The target was a GNAT family N-acetyltransferase from Brevundimonas.

Target sequence: MTIHTPRPPADDGDWTLLQSRIDRSFWQWDRRREPGAPVLSRFVILRPPERLDYDTFDEAEAMFEAMEE

Starting nanobody, numbered sequentially: QVQLQESGGGLVQPGGSLRLSCTASESFDSIPATGWYRQISGKERELVARIRISTGKTDYSDSVKGRFTITRDNTKNTVYLQMNSLKRGDTAVYYCNALAYGRGEFLSIWGQGTQVTVSS

Computed backbone of the complex, before any changes:
């Protein structure tokens, strides 16, 4: 199976690829507001030119699975 | 503060097996989801396997389906990743992650990582 490696957004923080499809990718985005602060997570779907940001994993996952190619 | 301790990494030949363990310092009842992630050298960190604590629902990346199994033992606050039929492409640092809710925010808790090397 050969699928090209998708690239994360340029925003600062740590990006973790959760799932990818030919037309879209699903990411966890972790960042601190400042040194020593808790690491906050958000969830992002990329389907260029669209970007959808979610507060919860379950909302993002449901959208990612429901989107049509 | 929840802490995660990983163990079980190491060197193994192709076709071999390893079992990773991730133990949380607090009960999983307060942690909605726990999973394993890996970073292959030169690539972004990626999901390997994830389990939702409340439902037991599991998710696997396509690259590991049928070879890796995530399970949990709530009596020990531990999540396991059984890795079978290992391939050289599985060589990576493996991380445990827990997502917790606190004061209306998702908080991400990562372990320090454990190296898995598949080499003959």
């Amino acid at each position: 199976m050969t699928i090209h490696t998708p690239r994360p957004p340029a925003d600062d923080g740590d990006w973790t690829l959760l799932q990818s499809r030919i037309d879209r990718s699903f990411w966890q985005w972790d960042r601190r507001r400042e040194p020593g602060a808790p690491v906050l997570s958000r969830f992002v779907i990329l389907r260029p030119p669209e970007r959808l940001d979610y507060d919860t994993f379950d909302e993002a996952e449901a959208m990612f699975e429901a989107m049509e190619e | 503060q929840v802490q995660l301790q990983e163990s079980g990494g190491g060197l193994v030949q192709p076709g071999g097996s390893l079992r990773l363990s991730c133990t949380a310092s607090e009960s999983f009842d307060s942690i909605p989801a726990t999973g394993w992630y890996r970073q292959i050298s030169g690539k972004e960190r990626e999901l390997v396997a994830r389990i939702r604590i409340s439902t037991g629902k599991t998710d696997y990346s396509d690259s590991v389906k049928g070879r890796f199994t995530i399970t949990r033992d709530n009596t020990k606050n531990t999540v396991y990743l059984q890795m079978n039929s290992l391939k050289r492409g599985d060589t990576a640092v493996y991380y445990c992650n827990a997502l917790a809710y606190g004061r209306g925010e998702f908080l991400s808790i990562w372990g320090q990582g454990t190296q898995v090397t598949v080499s003959s």

All structures and binding outcomes described here were predicted by computer, and none was measured.

The first round combined Y101F and L107Y in the binder's CDR3, where Y101 had no stable partner and L107 lay against target L40. The pair was predicted to make a better binder than the starting design and was kept. F101 remained unengaged, whereas Y107 spanned target P38, V39 and L40, and binder S108 gained a backbone hydrogen bond to target S41 while losing its packing against V39. Broader coverage by the aromatic ring was a plausible cause, although neither substitution was tested alone.

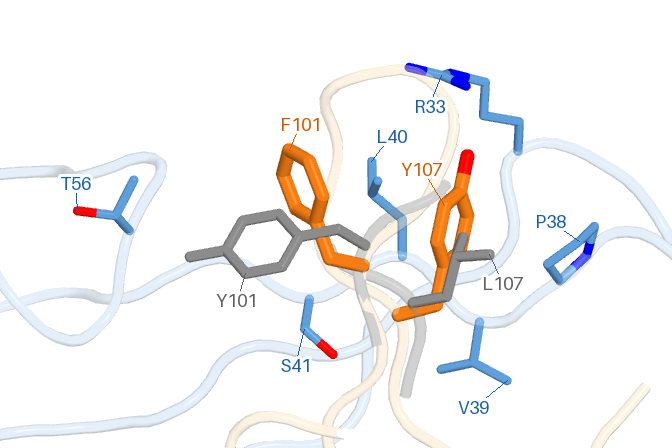
L107Y and Y101F, with old side chains in gray, new ones in orange, and target residues including P38, V39 and L40 in blue. Each close-up shows one of several predicted models, with close polar atoms joined by dashes; the text counts only contacts that most of the models share.

Round two paired Y107S with S108F. Binder Y107 covered target P38 to L40, while S108 hydrogen-bonded to target Q28, D30 and S41 and paired with the backbone of V39. So edited, the binder was expected to bind far less strongly than the running best. It could not be placed reliably on the target, perhaps because both the ring's packing and the serine's hydroxyl were gone.

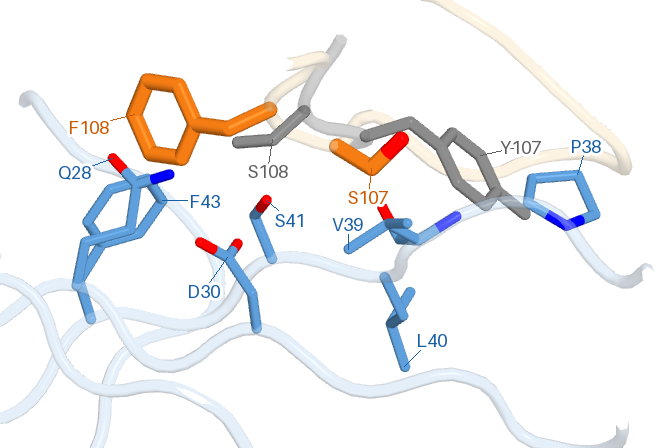
Y107S and S108F overlaid on the earlier pose, with target Q28, D30 and P38 to S41.

Round three altered the same packing and hydrogen-bonding residues through Y107R and S108G. Much predicted affinity was lost as a result, and no dependable complex emerged. Glycine adds no bulk, so crowding at position 108 could not explain this case, and either substitution might have been responsible.

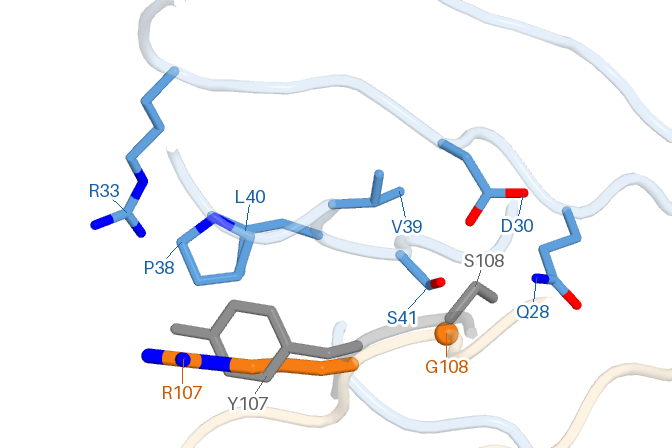
Y107R and S108G, with target Q28, D30, R33 and P38 to S41.

Round four tested S108L alone, replacing the hydroxyl directed at target Q28, D30 and S41. The variant was predicted to bind far less tightly than the running best, and its position on the target was uncertain. Since binder Y107 was intact, the loss belonged to position 108, where a small polar site probably could not accommodate a larger hydrocarbon.

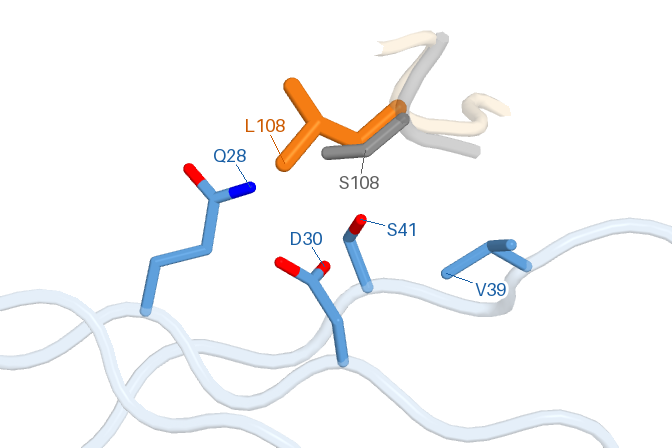
S108L overlaid on the earlier pose, with target Q28, D30, V39 and S41.

In round five, S108Y offered the same polar partners a hydroxyl on an aromatic ring. The computed verdict was strongly destabilizing for binding, again without a credible binding mode. A hydroxyl apparently helped only at the short reach of serine.

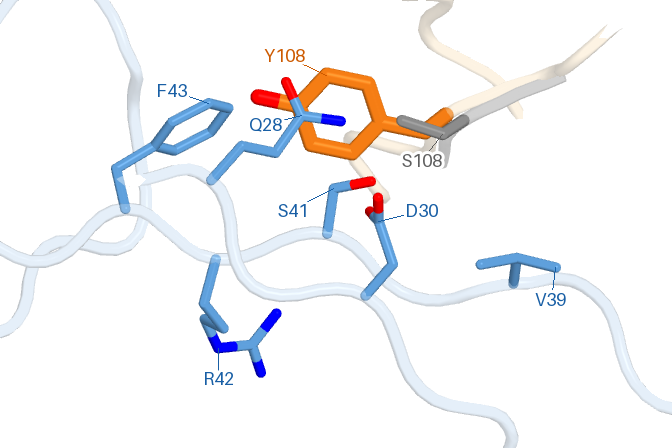
S108Y overlaid on the earlier pose, with target residues including Q28, D30 and S41.

Round six introduced R50I in CDR2, where the arginine rested on target F57. Against the running best, this was predicted to leave a poorer binder. I50 still touched F57, while binder E44 exchanged contact with target P8 for a salt bridge to R7, and binder F106 reached target D55. These shifts did not clearly explain the loss, though a positive charge may have suited the acidic target helix bearing D58 and E61.

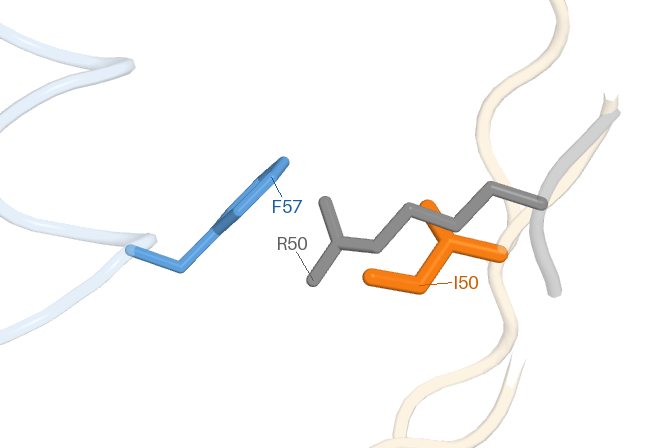
R50I beside target F57.

Round seven made A33L in CDR1, at an alanine with no persistent target contact. With this substitution the binder was expected to bind much more strongly, and it became the running best. L33 reached target F57, binder R50 formed a salt bridge with target E61, and binder F106 met target F43, although binder R52 released F57 and E61. The longer hydrophobic side chain probably filled space beside the F57 ring that alanine had left open.

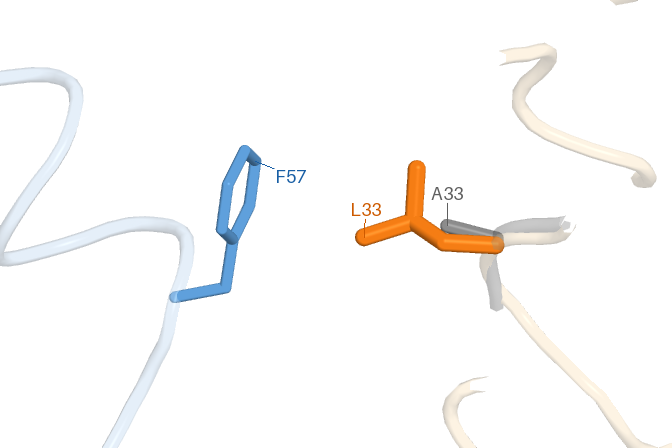
A33L beside target F57.

Round eight combined L99K and Y107F, at binder residues that touched target F43 and the P38 to L40 stretch, respectively. Predicted affinity fell sharply, and the complex could not be modelled with confidence. Burying a charge beside F43 seemed more disruptive than removing the tyrosine hydroxyl, but the two effects were not separated.

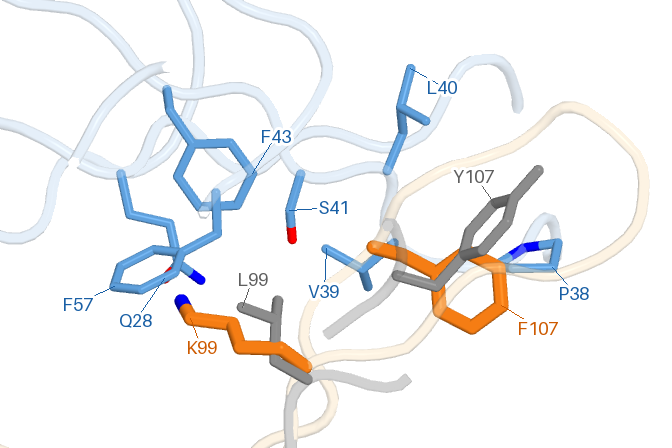
L99K and Y107F overlaid on the earlier pose, with target P38 to S41, F43 and F57.

In round nine, L99F alone replaced the leucine lying against target F43. This variant was expected to bind much less tightly than the running best, and it had no reliable placement. Hydrophobicity was evidently insufficient, suggesting that the site also depended on leucine's size and shape.

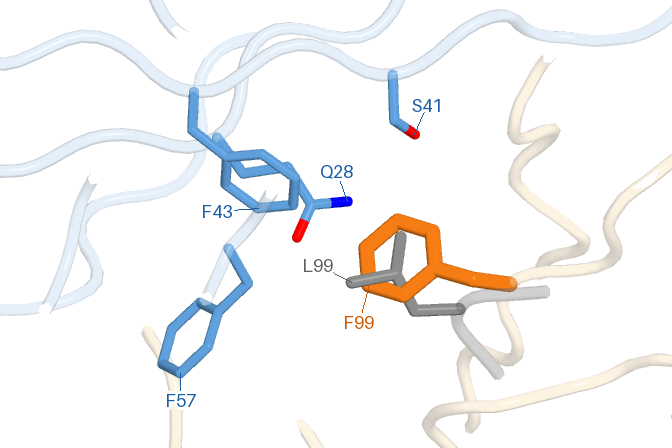
L99F among target Q28, S41, F43 and F57.

Round ten introduced L33K at the contact with target F57 and S108E at the hydrogen bonds to target Q28, D30 and S41. The pair was computed to be severely destabilizing for binding and gave no trustworthy arrangement. Glutamate may have been crowded or repelled by D30, and lysine may have suited F57 poorly.

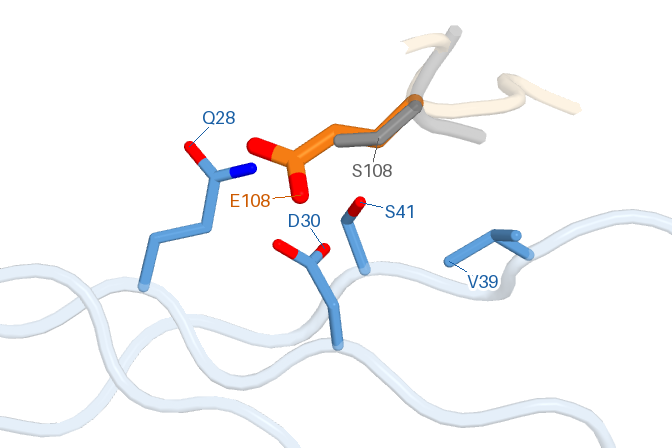
S108E overlaid on the earlier pose, with target Q28, D30, V39 and S41.

Round eleven tested R50F, at an arginine that now both touched target F57 and paired with E61. It was predicted to yield a far poorer binder than the running best. F50 retained the packing but not the salt bridge, and although binder R52 took up E61, binder E44 and E105 lost contacts with target P8 and R42. Together with R50I, this suggested that nonpolar contact could not replace arginine's charge and reach.

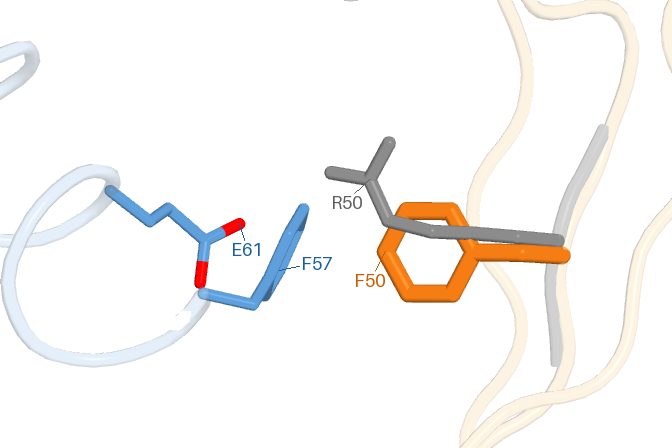
R50F with target F57 and E61.

Round twelve combined F28L in CDR1 with T58L in CDR2, neither of which steadily touched the target. So modified, the binder was expected to bind more strongly, and both substitutions were carried forward. Neither leucine gained a partner, so the contacts left the improvement unexplained.

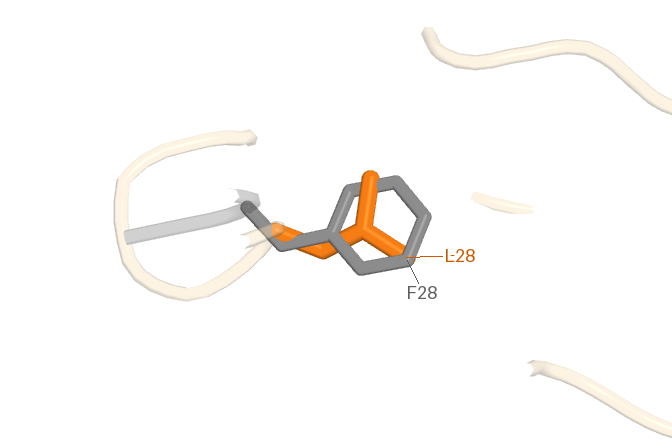
F28L, with no target residue close enough to show.

Round thirteen made P32H and A100Q, also at binder positions without lasting contacts. Predicted affinity was essentially neither gained nor lost, and the pair was not retained. H32 hydrogen-bonded to target D58 and binder R52 regained target E61, but binder F106 left target F57. The new polar interactions may have merely offset the lost packing.

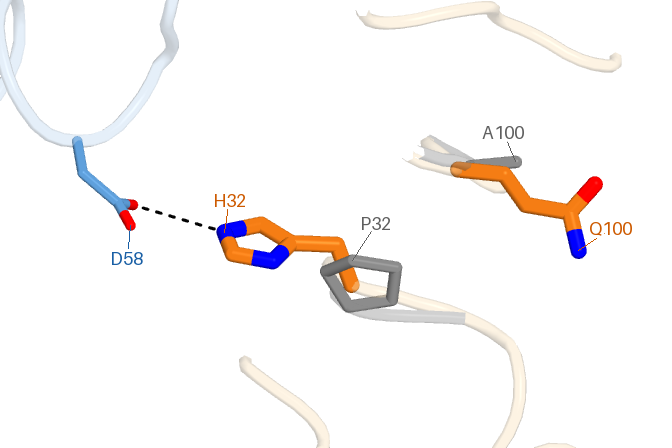
P32H and A100Q with target D58.

In round fourteen, S30I and R103G replaced other unengaged loop residues of the binder. The variant was expected to bind about as well as the running best, which stayed in place. Neither new residue engaged the target, consistent with both lying outside the interface.

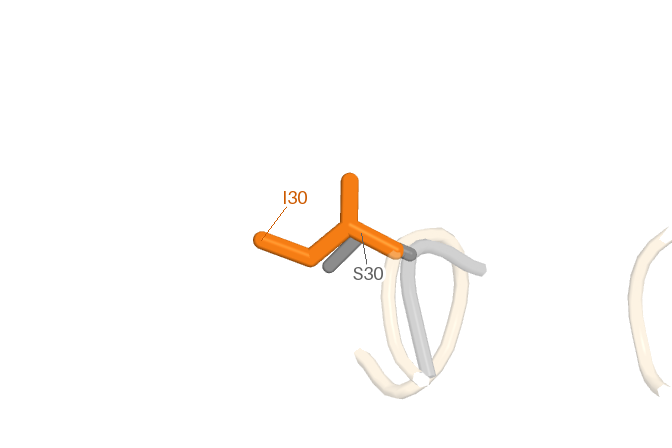
S30I, with no target residue within drawing distance.

Round fifteen tested I31L, at a CDR1 residue with no regular target partner. The change was computed to be destabilizing for binding. L31 made no stable contact either, so the cause was unclear, though altered branching might have disturbed the loop carrying binder L33.

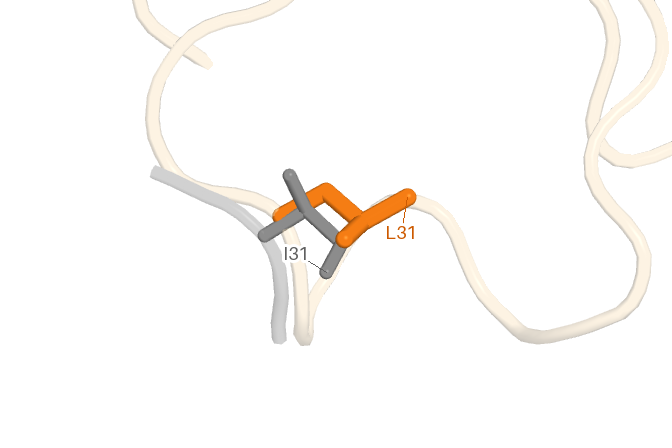
I31L, with no target residue near enough to draw.

Round sixteen paired D29S with G102I, both at binder sites lacking sustained contact. They were predicted to leave binding roughly unchanged and were set aside. The replacements also stayed clear of the target, which probably explained why the changes in charge and bulk were tolerated.

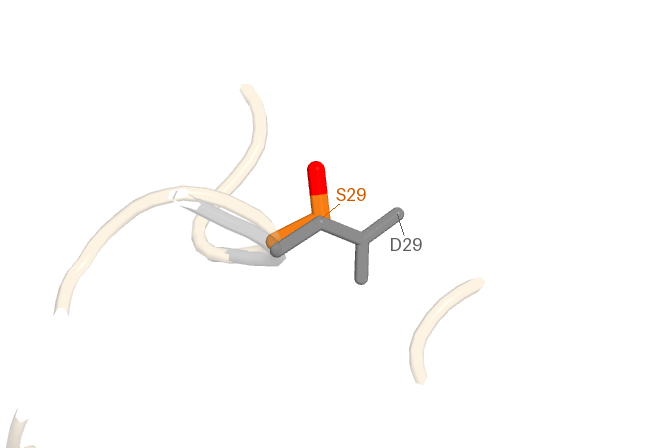
D29S, with no target residue in range.

Round seventeen combined L33S and E105D. Binder L33 had rested on target F57, while E105 touched target L40 and formed a salt bridge with R33. With these substitutions, the binder was expected to bind less strongly than the running best. S33 lost F57, while D105 kept L40 and switched its salt bridge to target R42. Binder R52 moved from target D58 to F57 and E61. Loss of the leucine's packing fitted the A33L result, but E105D could also have contributed.

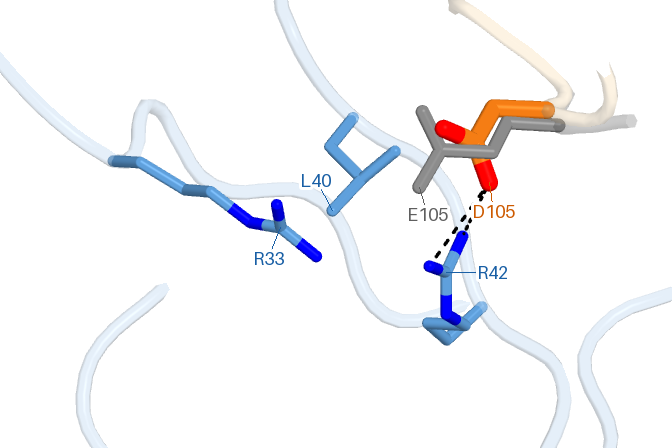
E105D with target R33, L40 and R42.

Round eighteen joined L58I, at a binder position without steady contact, to Y107L, at the ring covering target P38, V39 and L40. Predicted affinity was lost as a result. L107 held P38 and L40 but not V39, and binder L99 gained contact with target Q28. The narrower coverage echoed the first round, although position 107 had again not been changed alone.

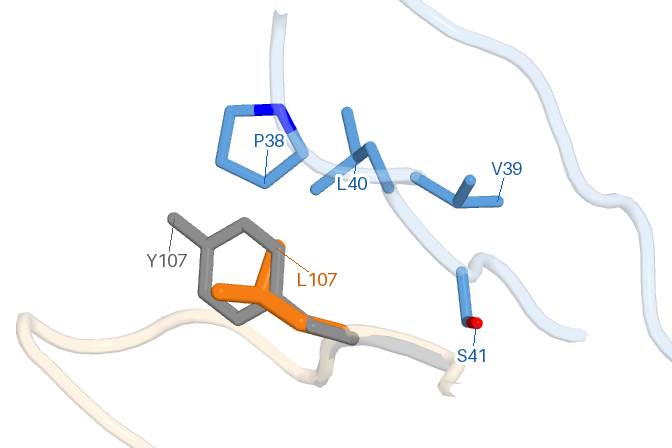
Y107L with target P38, V39, L40 and S41.

The best design overall was that of round twelve, carrying F28L, A33L, T58L, Y101F and L107Y. It had a confidently modelled interface and was predicted to bind far better than the starting nanobody.

Final sequence: QVQLQESGGGLVQPGGSLRLSCTASESLDSIPLTGWYRQISGKERELVARIRISTGKLDYSDSVKGRFTITRDNTKNTVYLQMNSLKRGDTAVYYCNALAFGRGEFYSIWGQGTQVTVSS

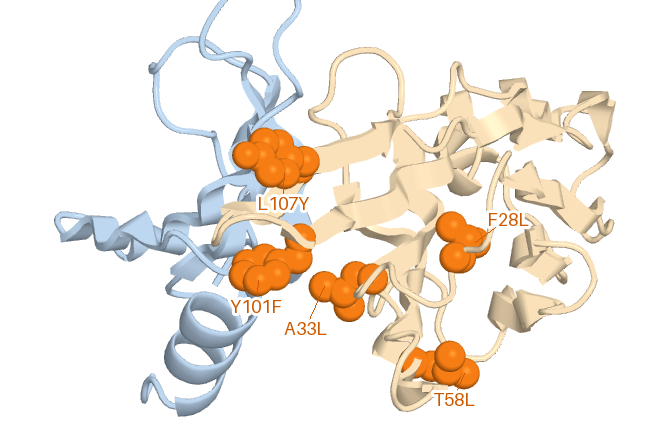
The final complex, with the target in pale blue, the binder in pale orange and the substituted side chains as orange spheres.

Overall, the predictions favored a binder that surrounded target F57 with L33, R50, L99 and F106, the last two also covering target F43, while arginines at 50 and 52 met target E61 and D58. In CDR3 they favored a small, hydrogen-bonding serine at 108 facing target Q28, D30 and S41 and, less certainly, tyrosine at 107 over target P38 to L40. Binder E105 paired with target R33, and backbone hydrogen bonds tied the loop to target V39 and S41. The framework contacts were never varied: binder Y37, R45 and L47 lay along target T16 to L18, binder E44 met target P8 and W27, and binder W110 bonded to target D30. The predictions argued against bulky residues at 108, phenylalanine at 99, nonpolar replacements for R50 and leucine at 31. On the weaker evidence of paired substitutions, they also disfavored lysine at 99 and polar or charged residues at 33, leaving leucine as the preferred side chain at both positions.